The target is a YceI family protein from Actinomycetes.

Target sequence: MAELDASMSGEWRFDPEHTRVGFSAKHAMITTVRGAFNDVEGIIQLDADNLSASTVTVRLQATSVDTRNEKRDAHLRSPDFFDVETYPEIVFTSSTIDEVEENNFMVVGDLTIRDTTKQVAIPIVLLGVSRDPMGNLRAGFEATRRLNRRDYGLEWNLPLDTGGVLVSEKVTLEFEISAIKSEGEAQG

Starting minibinder sequence: DEEFFSEEELDELKNLTPEEMVEVVKEVAEINPEAAEQIVRRIAEIAREKGLDFAKEILRAIYQFFIDGDISPEVEIELAELFRLVKRVEEELQ

The predicted pose of the binder on its target:
């Protein structure tokens, strides 16, 4: 049922009230710490007839990090981690978008955290497209991608007596995106 | 331009499943990314020889690997390149 067609071409923006850009990591090797960035902007320029001409840009305000622990969030904002005073945004900019099979897409692009930019490929699932009760055309997407935070210089940790670390270096990114098609704003 | 594998070694790739091909690229890229490029190019040639369905299986294997896999920056680059080349093969065969 969820299939791209020409009527879907145009600009889509993430609905921040129904979008979650989250992450999880292991804490003390036995529990999971979960967080999100509460201030998210995303813009999709979709050409449903020529997907290679399409683009996605996502901007997160790093200060909006929220793990439901005020002490941890303050530390994550500090120069020891995100250093939000110096690097206020985390940015993803697509370079290619390809369909792998129906509703499954590969988006390759550059992810910038702090002063480090790396190419990442993000497998994305289109969950569906529907008209919401307010009349908006809405598309739902999901993605999961595991990264190593050390690749971006996020190396702070506390060694455990057992030889492990307090917070895992592997971080799972979890995207739940609701995007709304912009209508009547297609100007030059 | 450096050759890292003989034609006989590259021919053995034909015996692998798509999932095994992805794993070989990962393993080689972790050691020597330039050598992995030789493997990547040969796999794309094999995909063309084996046809559209095989090319699609490789694309799905790469896609799943990015969901589940433990990927270094070096592996990321080489698997993304494999994806690009096999996607081109798929498009040409359709």
């Amino acid at each position: 049922m969820a299939e791209l067609d020409a009527s879907m071409s145009g600009e889509w923006r993430f609905d921040p009230e129904h979008t979650r850009v989250g992450f999880s990591a292991k804490h003390a090797m036995i529990t999971t710490v979960r967080g999100a960035f509460n201030d998210v902007e995303g813009i999709i320029q979709l050409d449903a007839d020529n997907l290679s001409a399409s683009t996605v840009t996502v901007r997160l305000q790093a200060t909006s990090v929220d793990t439901r622990n005020e002490k941890r969030d303050a530390h994550l904002r500090s120069p020891d981690f995100f250093d939000v005073e110096t690097y206020p945004e985390i940015v993803f900019t697509s370079s290619t978008i390809d369909e792998v099979e129906e509703n499954n897409f590969m988006v390759v692009g550059d992810l910038t955290i702090r002063d480090t930019t790396k190419q990442v490929a993000i497998p994305i699932v289109l969950l569906g497209v529907s008209r919401d009760p307010m009349g908006n055309l809405r598309a739902g997407f999901e993605a999961t991608r595991r990264l190593n935070r050390r690749d971006y210089g996020l190396e702070w940790n506390l060694p455990l007596d057992t030889g492990g670390v307090l917070v895992s270096e592997k971080v799972t990114l979890e995207f739940e995106i609701s995007a709304i098609k912009s209508e009547g704003e297609a100007q030059g | 331009d450096e050759e890292f594998f003989s034609e006989e070694e590259l021919d053995e790739l034909k015996n692998l499943t798509p999932e095994e091909m992805v794993e070989v690229v990962k393993e080689v890229a972790e050691i020597n990314p330039e050598a992995a490029e030789q493997i990547v190019r040969r796999i794309a040639e094999i995909a063309r020889e084996k046809g559209l369905d095989f090319a699609k299986e490789i694309l799905r294997a790469i896609y799943q690997f990015f969901i589940d896999g433990d990927i270094s920056p070096e592996v990321e680059i080489e698997l993304a390149e494999l994806f690009r080349l096999v996607k081109r093969v798929e498009e040409e065969l359709q």

All structures and binding effects described here come from computation, not from experiment.

## Round 1: Pro73→Tyr

Pro73, in helix 5 of the binder, rests against the target's Asp151. With tyrosine in its place, the design is predicted to bind better and becomes the reference, the design on which further mutations are made and judged.

Tyr73 lies against target Lys118 instead. An aromatic ring pairs well with lysine's long, positively tipped side chain, which may explain the gain even though binder Arg60 loses its salt bridge to target Glu101.

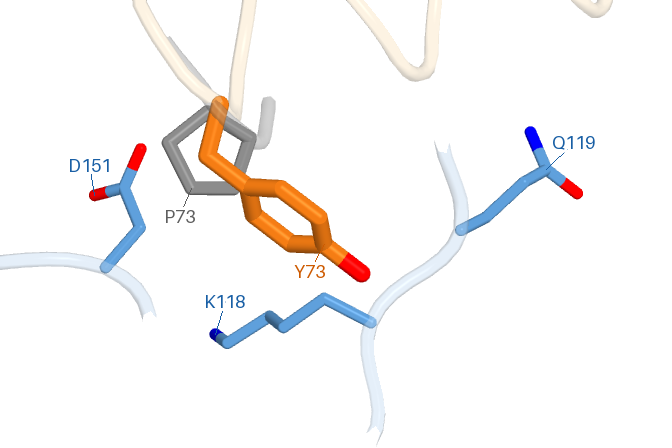
Pro73→Tyr near target Lys118, Gln119 and Asp151, with the old side chain gray, the new one orange and target residues blue. The close-ups each come from a single predicted structure, whose polar contacts are dashed; the description keeps to bonds found in a majority of the models.

## Round 2: Ala80→Ile

Ala80, further along binder helix 5, only grazes the target's Gln119. When it becomes isoleucine, predicted affinity rises sharply, and the mutation joins the reference.

Ile80 reaches target Val108, Gln119, Val120 and Ala121, while binder Ile77 eases away from Gln119. The branched hydrocarbon probably fills a largely nonpolar space that alanine's methyl group leaves open.

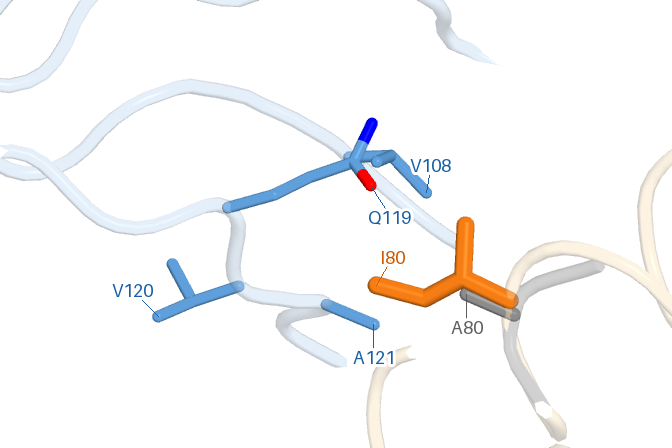
Ala80→Ile with target Val108, Gln119, Val120 and Ala121.

## Round 3: Tyr63→Trp

In binder helix 4, Tyr63 touches the target's Val100, Asn104, Phe105, Met106 and Pro123, and hydrogen-bonds to the backbone of Ile124. Tryptophan here leaves predicted affinity about the same, so the reference keeps tyrosine.

Trp63 covers much the same patch, adds target Val125 and makes its hydrogen bond to the backbone of Phe105. One hydrogen-bonding aromatic seems to be an even trade for the other.

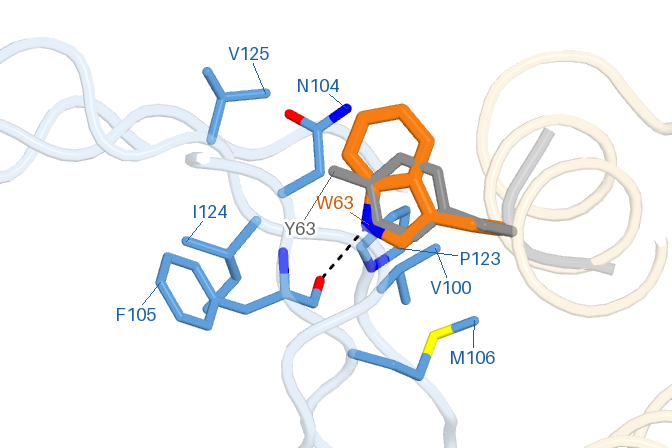
Tyr63→Trp with target Val100, Asn104, Phe105, Met106, Pro123, Ile124 and Val125.

## Round 4: Tyr63→Trp + Ile67→Arg

The same tryptophan now comes with a mutation at Ile67, a helix 4 residue that, like Tyr63, touches target Pro123. The pair comes out ahead in the prediction, and both mutations are carried forward.

Trp63 sits as it does in round 3. Arg67 keeps the contact with Pro123 and adds a salt bridge to target Glu142. Since tryptophan alone makes little difference, the gain likely comes from arginine, at least alongside Trp63: its hydrocarbon stem can stand in for isoleucine while its tip reaches an opposite charge.

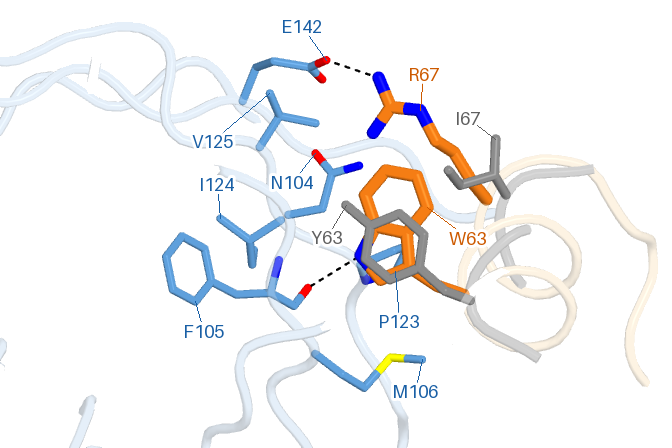
Tyr63→Trp + Ile67→Arg with target residues including Phe105, Pro123, Val125 and Glu142.

## Round 5: Ile80→Ala

Binder Ile80, which nestles against target Val108, Gln119, Val120 and Ala121, goes back to alanine. Predicted affinity falls, and isoleucine stays.

Ala80 manages only a glancing contact with Gln119. The reversal supports the reading of round 2: filling this space appears to matter, and it still does after the changes to helix 4.

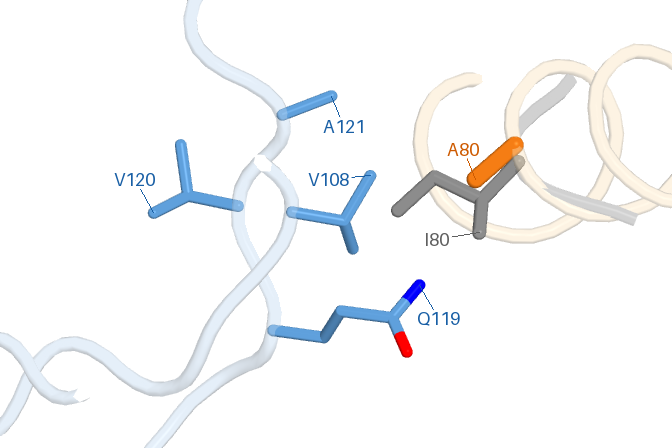
Ile80→Ala beside target Val108, Gln119, Val120 and Ala121.

## Round 6: Gly69→Trp + Glu76→Met

Gly69, in the loop between binder helices 4 and 5, just brushes target Arg146. Glu76, in helix 5, touches target Val120, hydrogen-bonds to the backbone of Ala121 and forms a salt bridge with Arg145. The double mutant is predicted to bind worse and is dropped.

Trp69 still hardly reaches Arg146, and Met76 retains only Val120. Nearby, binder Tyr73 and Ile77 gain contacts while Phe66 and Ile80 lose some. Losing glutamate's polar bonds is a plausible cause, but replacing a flexible loop glycine could also be costly, and this round cannot separate the two.

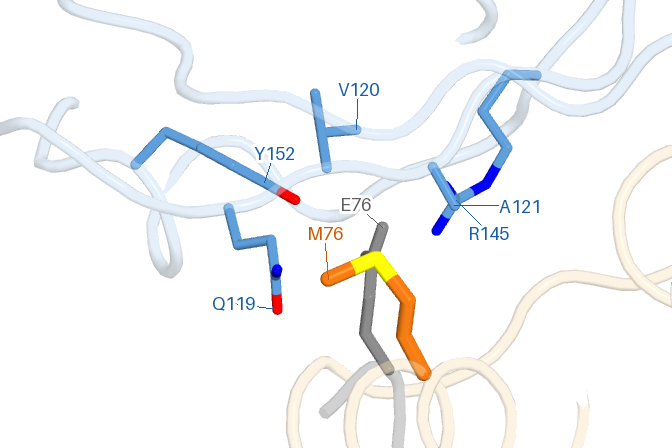
Glu76→Met with target Gln119, Val120, Ala121, Arg145 and Tyr152.

## Round 7: Phe66→Ile

Phe66, in binder helix 4, lies across the target's Met106, Ala121, Pro123 and Arg145. The isoleucine version comes out about level in the prediction, and the reference is unchanged.

Ile66 gives up Met106 but holds the other contacts. This suggests that the position needs no aromatic ring, as a smaller hydrophobic side chain can cover most of the same surface.

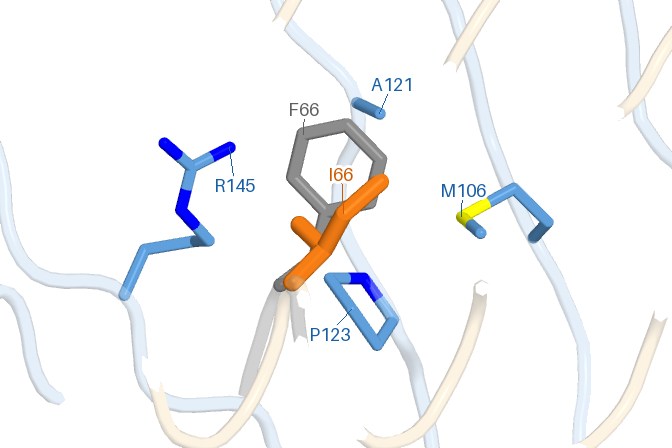
Phe66→Ile with target Met106, Ala121, Pro123 and Arg145.

## Round 8: Glu76→Trp

This time binder Glu76, the partner of target Val120, Ala121 and Arg145, changes alone. With tryptophan there, the design is predicted to bind far worse, and glutamate remains.

Trp76 touches the same residues but makes neither the backbone hydrogen bond nor the salt bridge. Binder Ile80 also loses target Val108, while binder Tyr73 picks up target Asp151. Bulk apparently cannot replace well-matched polar bonds, and the large ring may disturb the packing next door.

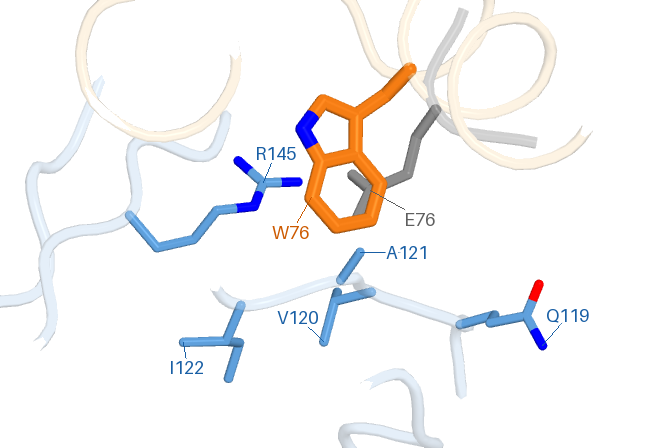
Glu76→Trp with target Gln119, Val120, Ala121, Ile122 and Arg145.

## Round 9: Trp63→Leu

Binder Trp63 spans target Val100, Asn104, Met106, Pro123 and Val125 and hydrogen-bonds to the backbone of Phe105. Leucine comes out behind in the prediction and is not adopted.

Leu63 keeps Val100, Met106 and Pro123, but its side chain cannot form a hydrogen bond. Binder Arg67 also trades its salt bridge with target Glu142 for a hydrogen bond to Asn104. Given how alike tyrosine and tryptophan fare, the site seems to favor a broad ring bearing a hydrogen-bond donor.

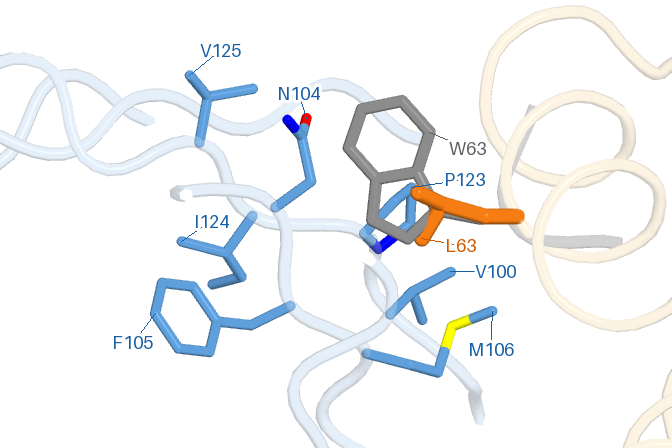
Trp63→Leu with target residues including Val100, Asn104, Phe105, Met106 and Pro123.

## Round 10: Ile71→Val

Ile71, in the binder's loop, has only a faint contact with target Arg145. Shortening it to valine has no clear effect on predicted affinity, so the reference stands.

Val71 skims target Arg145 and Asp151 without settling against either. The missing carbon probably contributes little to the interface.

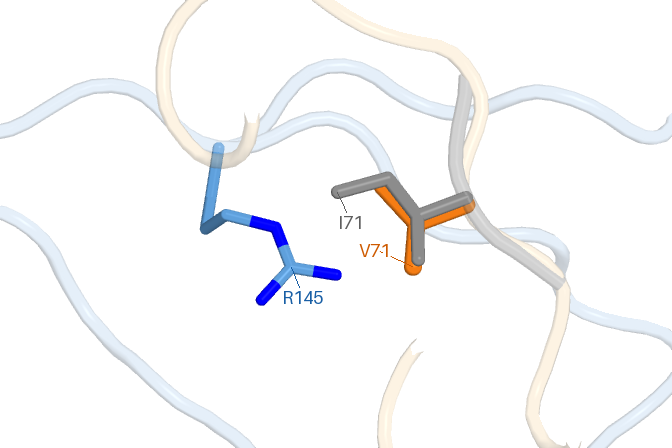
Ile71→Val beside target Arg145.

## Round 11: Glu76→Lys

Lysine reverses the charge of binder Glu76, which touches target Val120 and bonds to Arg145 and the Ala121 backbone. Predicted affinity falls steeply, and the mutation is discarded.

Lys76 finds a salt bridge with target Asp151, but it loses glutamate's interactions and puts a positive charge beside Arg145. Binder Phe66 loses contact with that arginine too. Repulsion may add to the cost, though what methionine, tryptophan and lysine have in common is the missing carboxylate, which points to that group as the important feature.

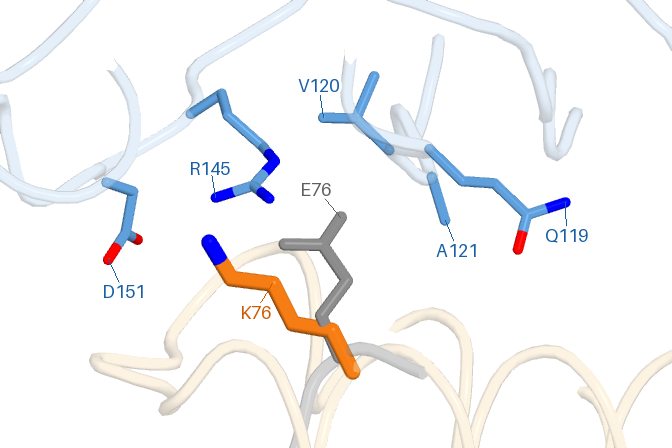
Glu76→Lys with target Gln119, Val120, Ala121, Arg145 and Asp151.

## Round 12: Phe83→Asn

Phe83, in binder helix 5, presses against the target's Asp98, Val100 and Met106. The asparagine variant is predicted to bind worse, so phenylalanine is retained.

Asn83 loses Val100 and makes only marginal contact with Asp98 and Met106. A short polar amide is probably a poor cover for the nonpolar surface that valine and methionine present.

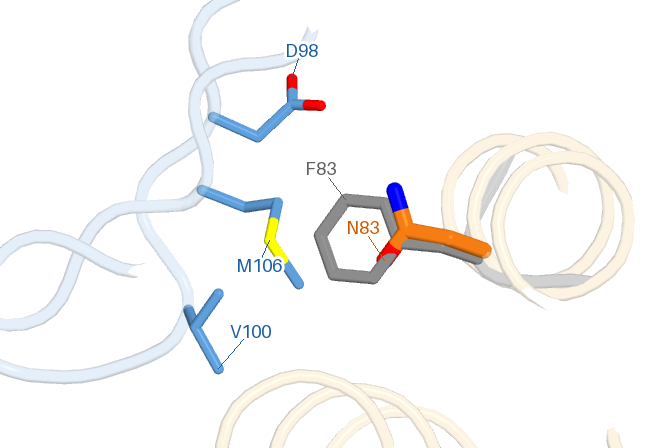
Phe83→Asn with target Asp98, Val100 and Met106.

## Round 13: Phe66→Trp + Ile77→Lys

Binder Phe66 contacts target Met106, Ala121, Pro123 and Arg145, whereas Ile77, in helix 5, scarcely meets target Gln119. Together, the mutations put the design far behind in the prediction, and neither is kept.

Trp66 touches the same residues as phenylalanine, Lys77 has no lasting contact with the target, and binder Ile80 loses target Ala121. These modest changes do not explain so large a drop. Crowding by the bigger ring or an unfavorable new charge is possible, but neither mutation is tested alone.

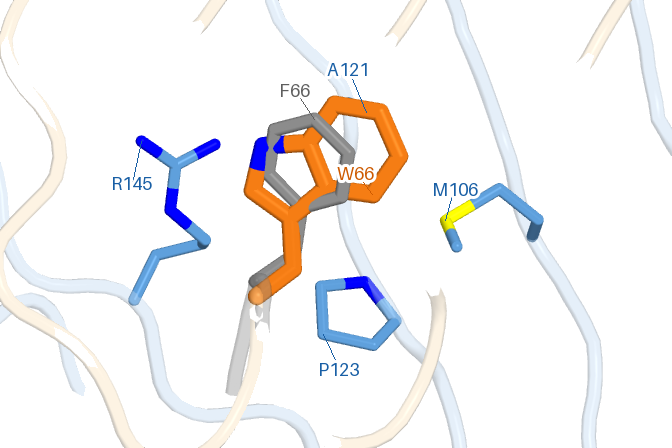
Phe66→Trp with target Met106, Ala121, Pro123 and Arg145.

## Round 14: Leu59→Trp

Leu59, in binder helix 4, is just within reach of target Val100. Predicted affinity falls when it becomes tryptophan, and the reference keeps leucine.

Trp59 engages Val100 no more firmly. The only other change is that binder Glu91 no longer sits near the like-charged target Asp98, which should, if anything, help. The contacts leave this result unexplained.

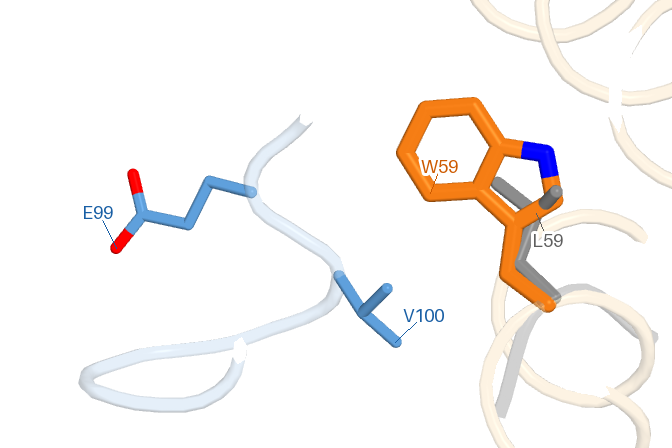
Leu59→Trp near target Glu99 and Val100.

## Round 15: Asp70→Ser + Phe83→Trp

Asp70, in the binder's loop, touches target Arg146 and forms a salt bridge with Lys170. Binder Phe83 covers target Asp98, Val100 and Met106. This combination is predicted to bind worse and is set aside.

Ser70 keeps its neighbors but loses the salt bridge. Trp83 holds the old contacts and adds a hydrogen bond to Asp98, and binder Arg67 gains a backbone hydrogen bond with target Arg146. The new bonds may fail to repay the lost charge pair, or tryptophan may fit less comfortably; either mutation could be responsible.

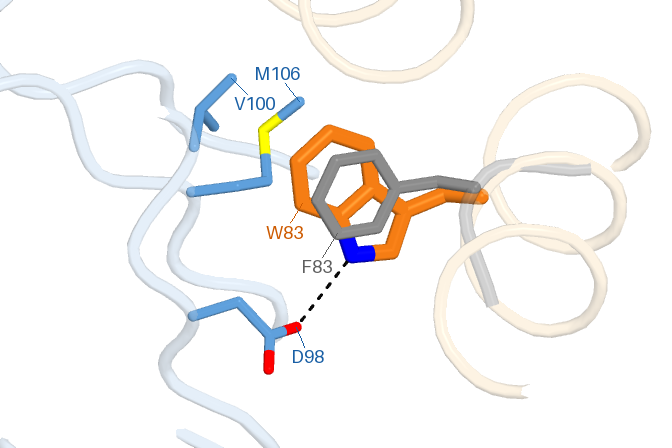
Phe83→Trp with target Asp98, Val100 and Met106.

## Round 16: Phe83→Met + Lys87→Leu

Binder Phe83 sits on target Asp98, Val100 and Met106. One helical turn away, Lys87 touches target Asp98 and hydrogen-bonds to the backbone of Glu99. Replacing both lowers predicted affinity, so the reference holds.

Met83 contacts only Met106, and Leu87 stays against Asp98 without the hydrogen bond. Binder Ile80 also loses target Val120. Thinner nonpolar coverage and the loss of a positive group beside an acidic stretch could both contribute.

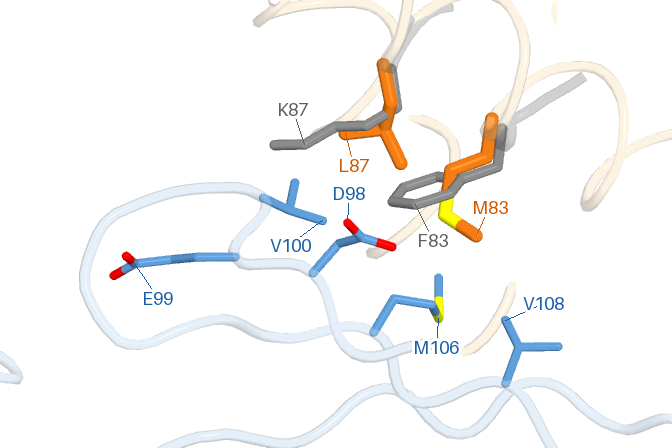
Phe83→Met + Lys87→Leu with target Asp98, Glu99, Val100, Met106 and Val108.

## Round 17: Leu59→Asn

Binder Leu59, with its light touch on target Val100, now becomes a small polar residue. The design is predicted to bind about as well as the reference, which stays as it is.

Asn59 likewise only brushes Val100. Leucine's hydrophobicity thus seems to add little here, and the penalty in round 14 may have more to do with tryptophan's size.

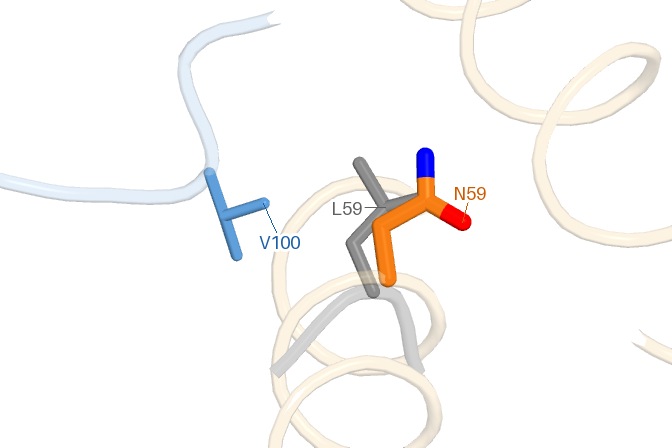
Leu59→Asn beside target Val100.

## Round 18: Asp70→Ser + Ile80→Met

Binder Asp70 lies against target Arg146 and pairs with Lys170, while binder Ile80 meets target Val108, Gln119, Val120 and Ala121. With serine and methionine in their places, the design comes out behind in the prediction and is not taken forward.

Ser70 has a hydrogen bond to Lys170 in place of the salt bridge, and Met80 misses Val108. Both designs containing Ser70 lose ground, hinting that the charge matters, but each carries a second mutation, so the cause remains uncertain.

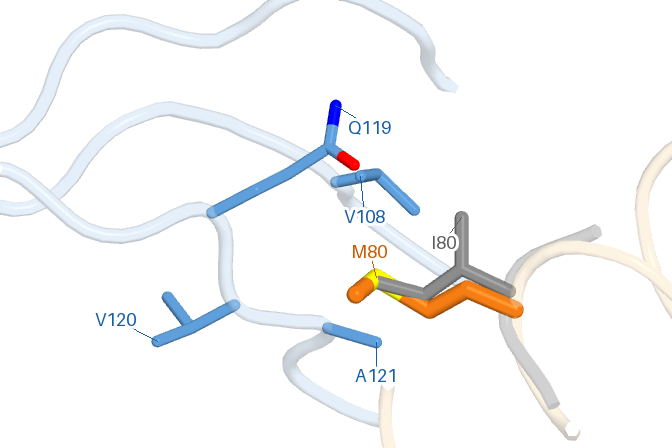
Ile80→Met with target Val108, Gln119, Val120 and Ala121.

## The final design

The best design overall is the reference from round 4, carrying Tyr63→Trp + Ile67→Arg + Pro73→Tyr + Ala80→Ile. It is predicted to bind far better than the starting design, and its interface is modelled with confidence.

Final sequence: DEEFFSEEELDELKNLTPEEMVEVVKEVAEINPEAAEQIVRRIAEIAREKGLDFAKEILRAIWQFFRDGDISYEVEIELIELFRLVKRVEEELQ

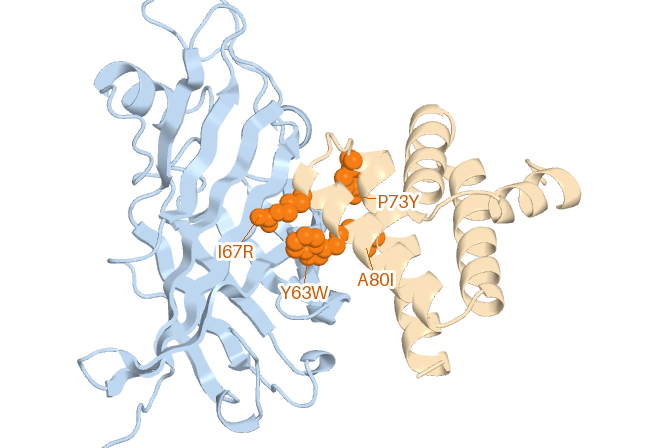
The final complex, with the target pale blue, the binder pale orange and side chains that differ from the start as orange spheres.

## What this target wants

The predictions favor a binder whose helices 4 and 5 cover the nonpolar surface of the target's strands. Isoleucine at binder position 80, reaching target Val108 and Gln119 through Ala121, brings the largest predicted gain. Binder position 63 is best served by an aromatic that can hydrogen-bond to the target backbone, and position 83 by phenylalanine over target Val100 and Met106. Binder position 66 accepts phenylalanine or isoleucine, and tyrosine at 73 is favored over proline, with its ring against target Lys118.

Around this surface, the predictions favor matched polar groups. Foremost is binder Glu76, bonded to target Arg145 and the Ala121 backbone, followed by binder Arg67 opposite target Glu142. The binder's Asp70 and Lys87 also look worth keeping, though that evidence comes only from paired mutations.

The changes to avoid, by these predictions, are removing the binder's carboxylate at 76, shrinking the side chains at 63, 80 or 83, and placing tryptophan at the peripheral position 59. Added bulk appears to pay where it reaches uncovered target surface and leaves the key polar bonds intact.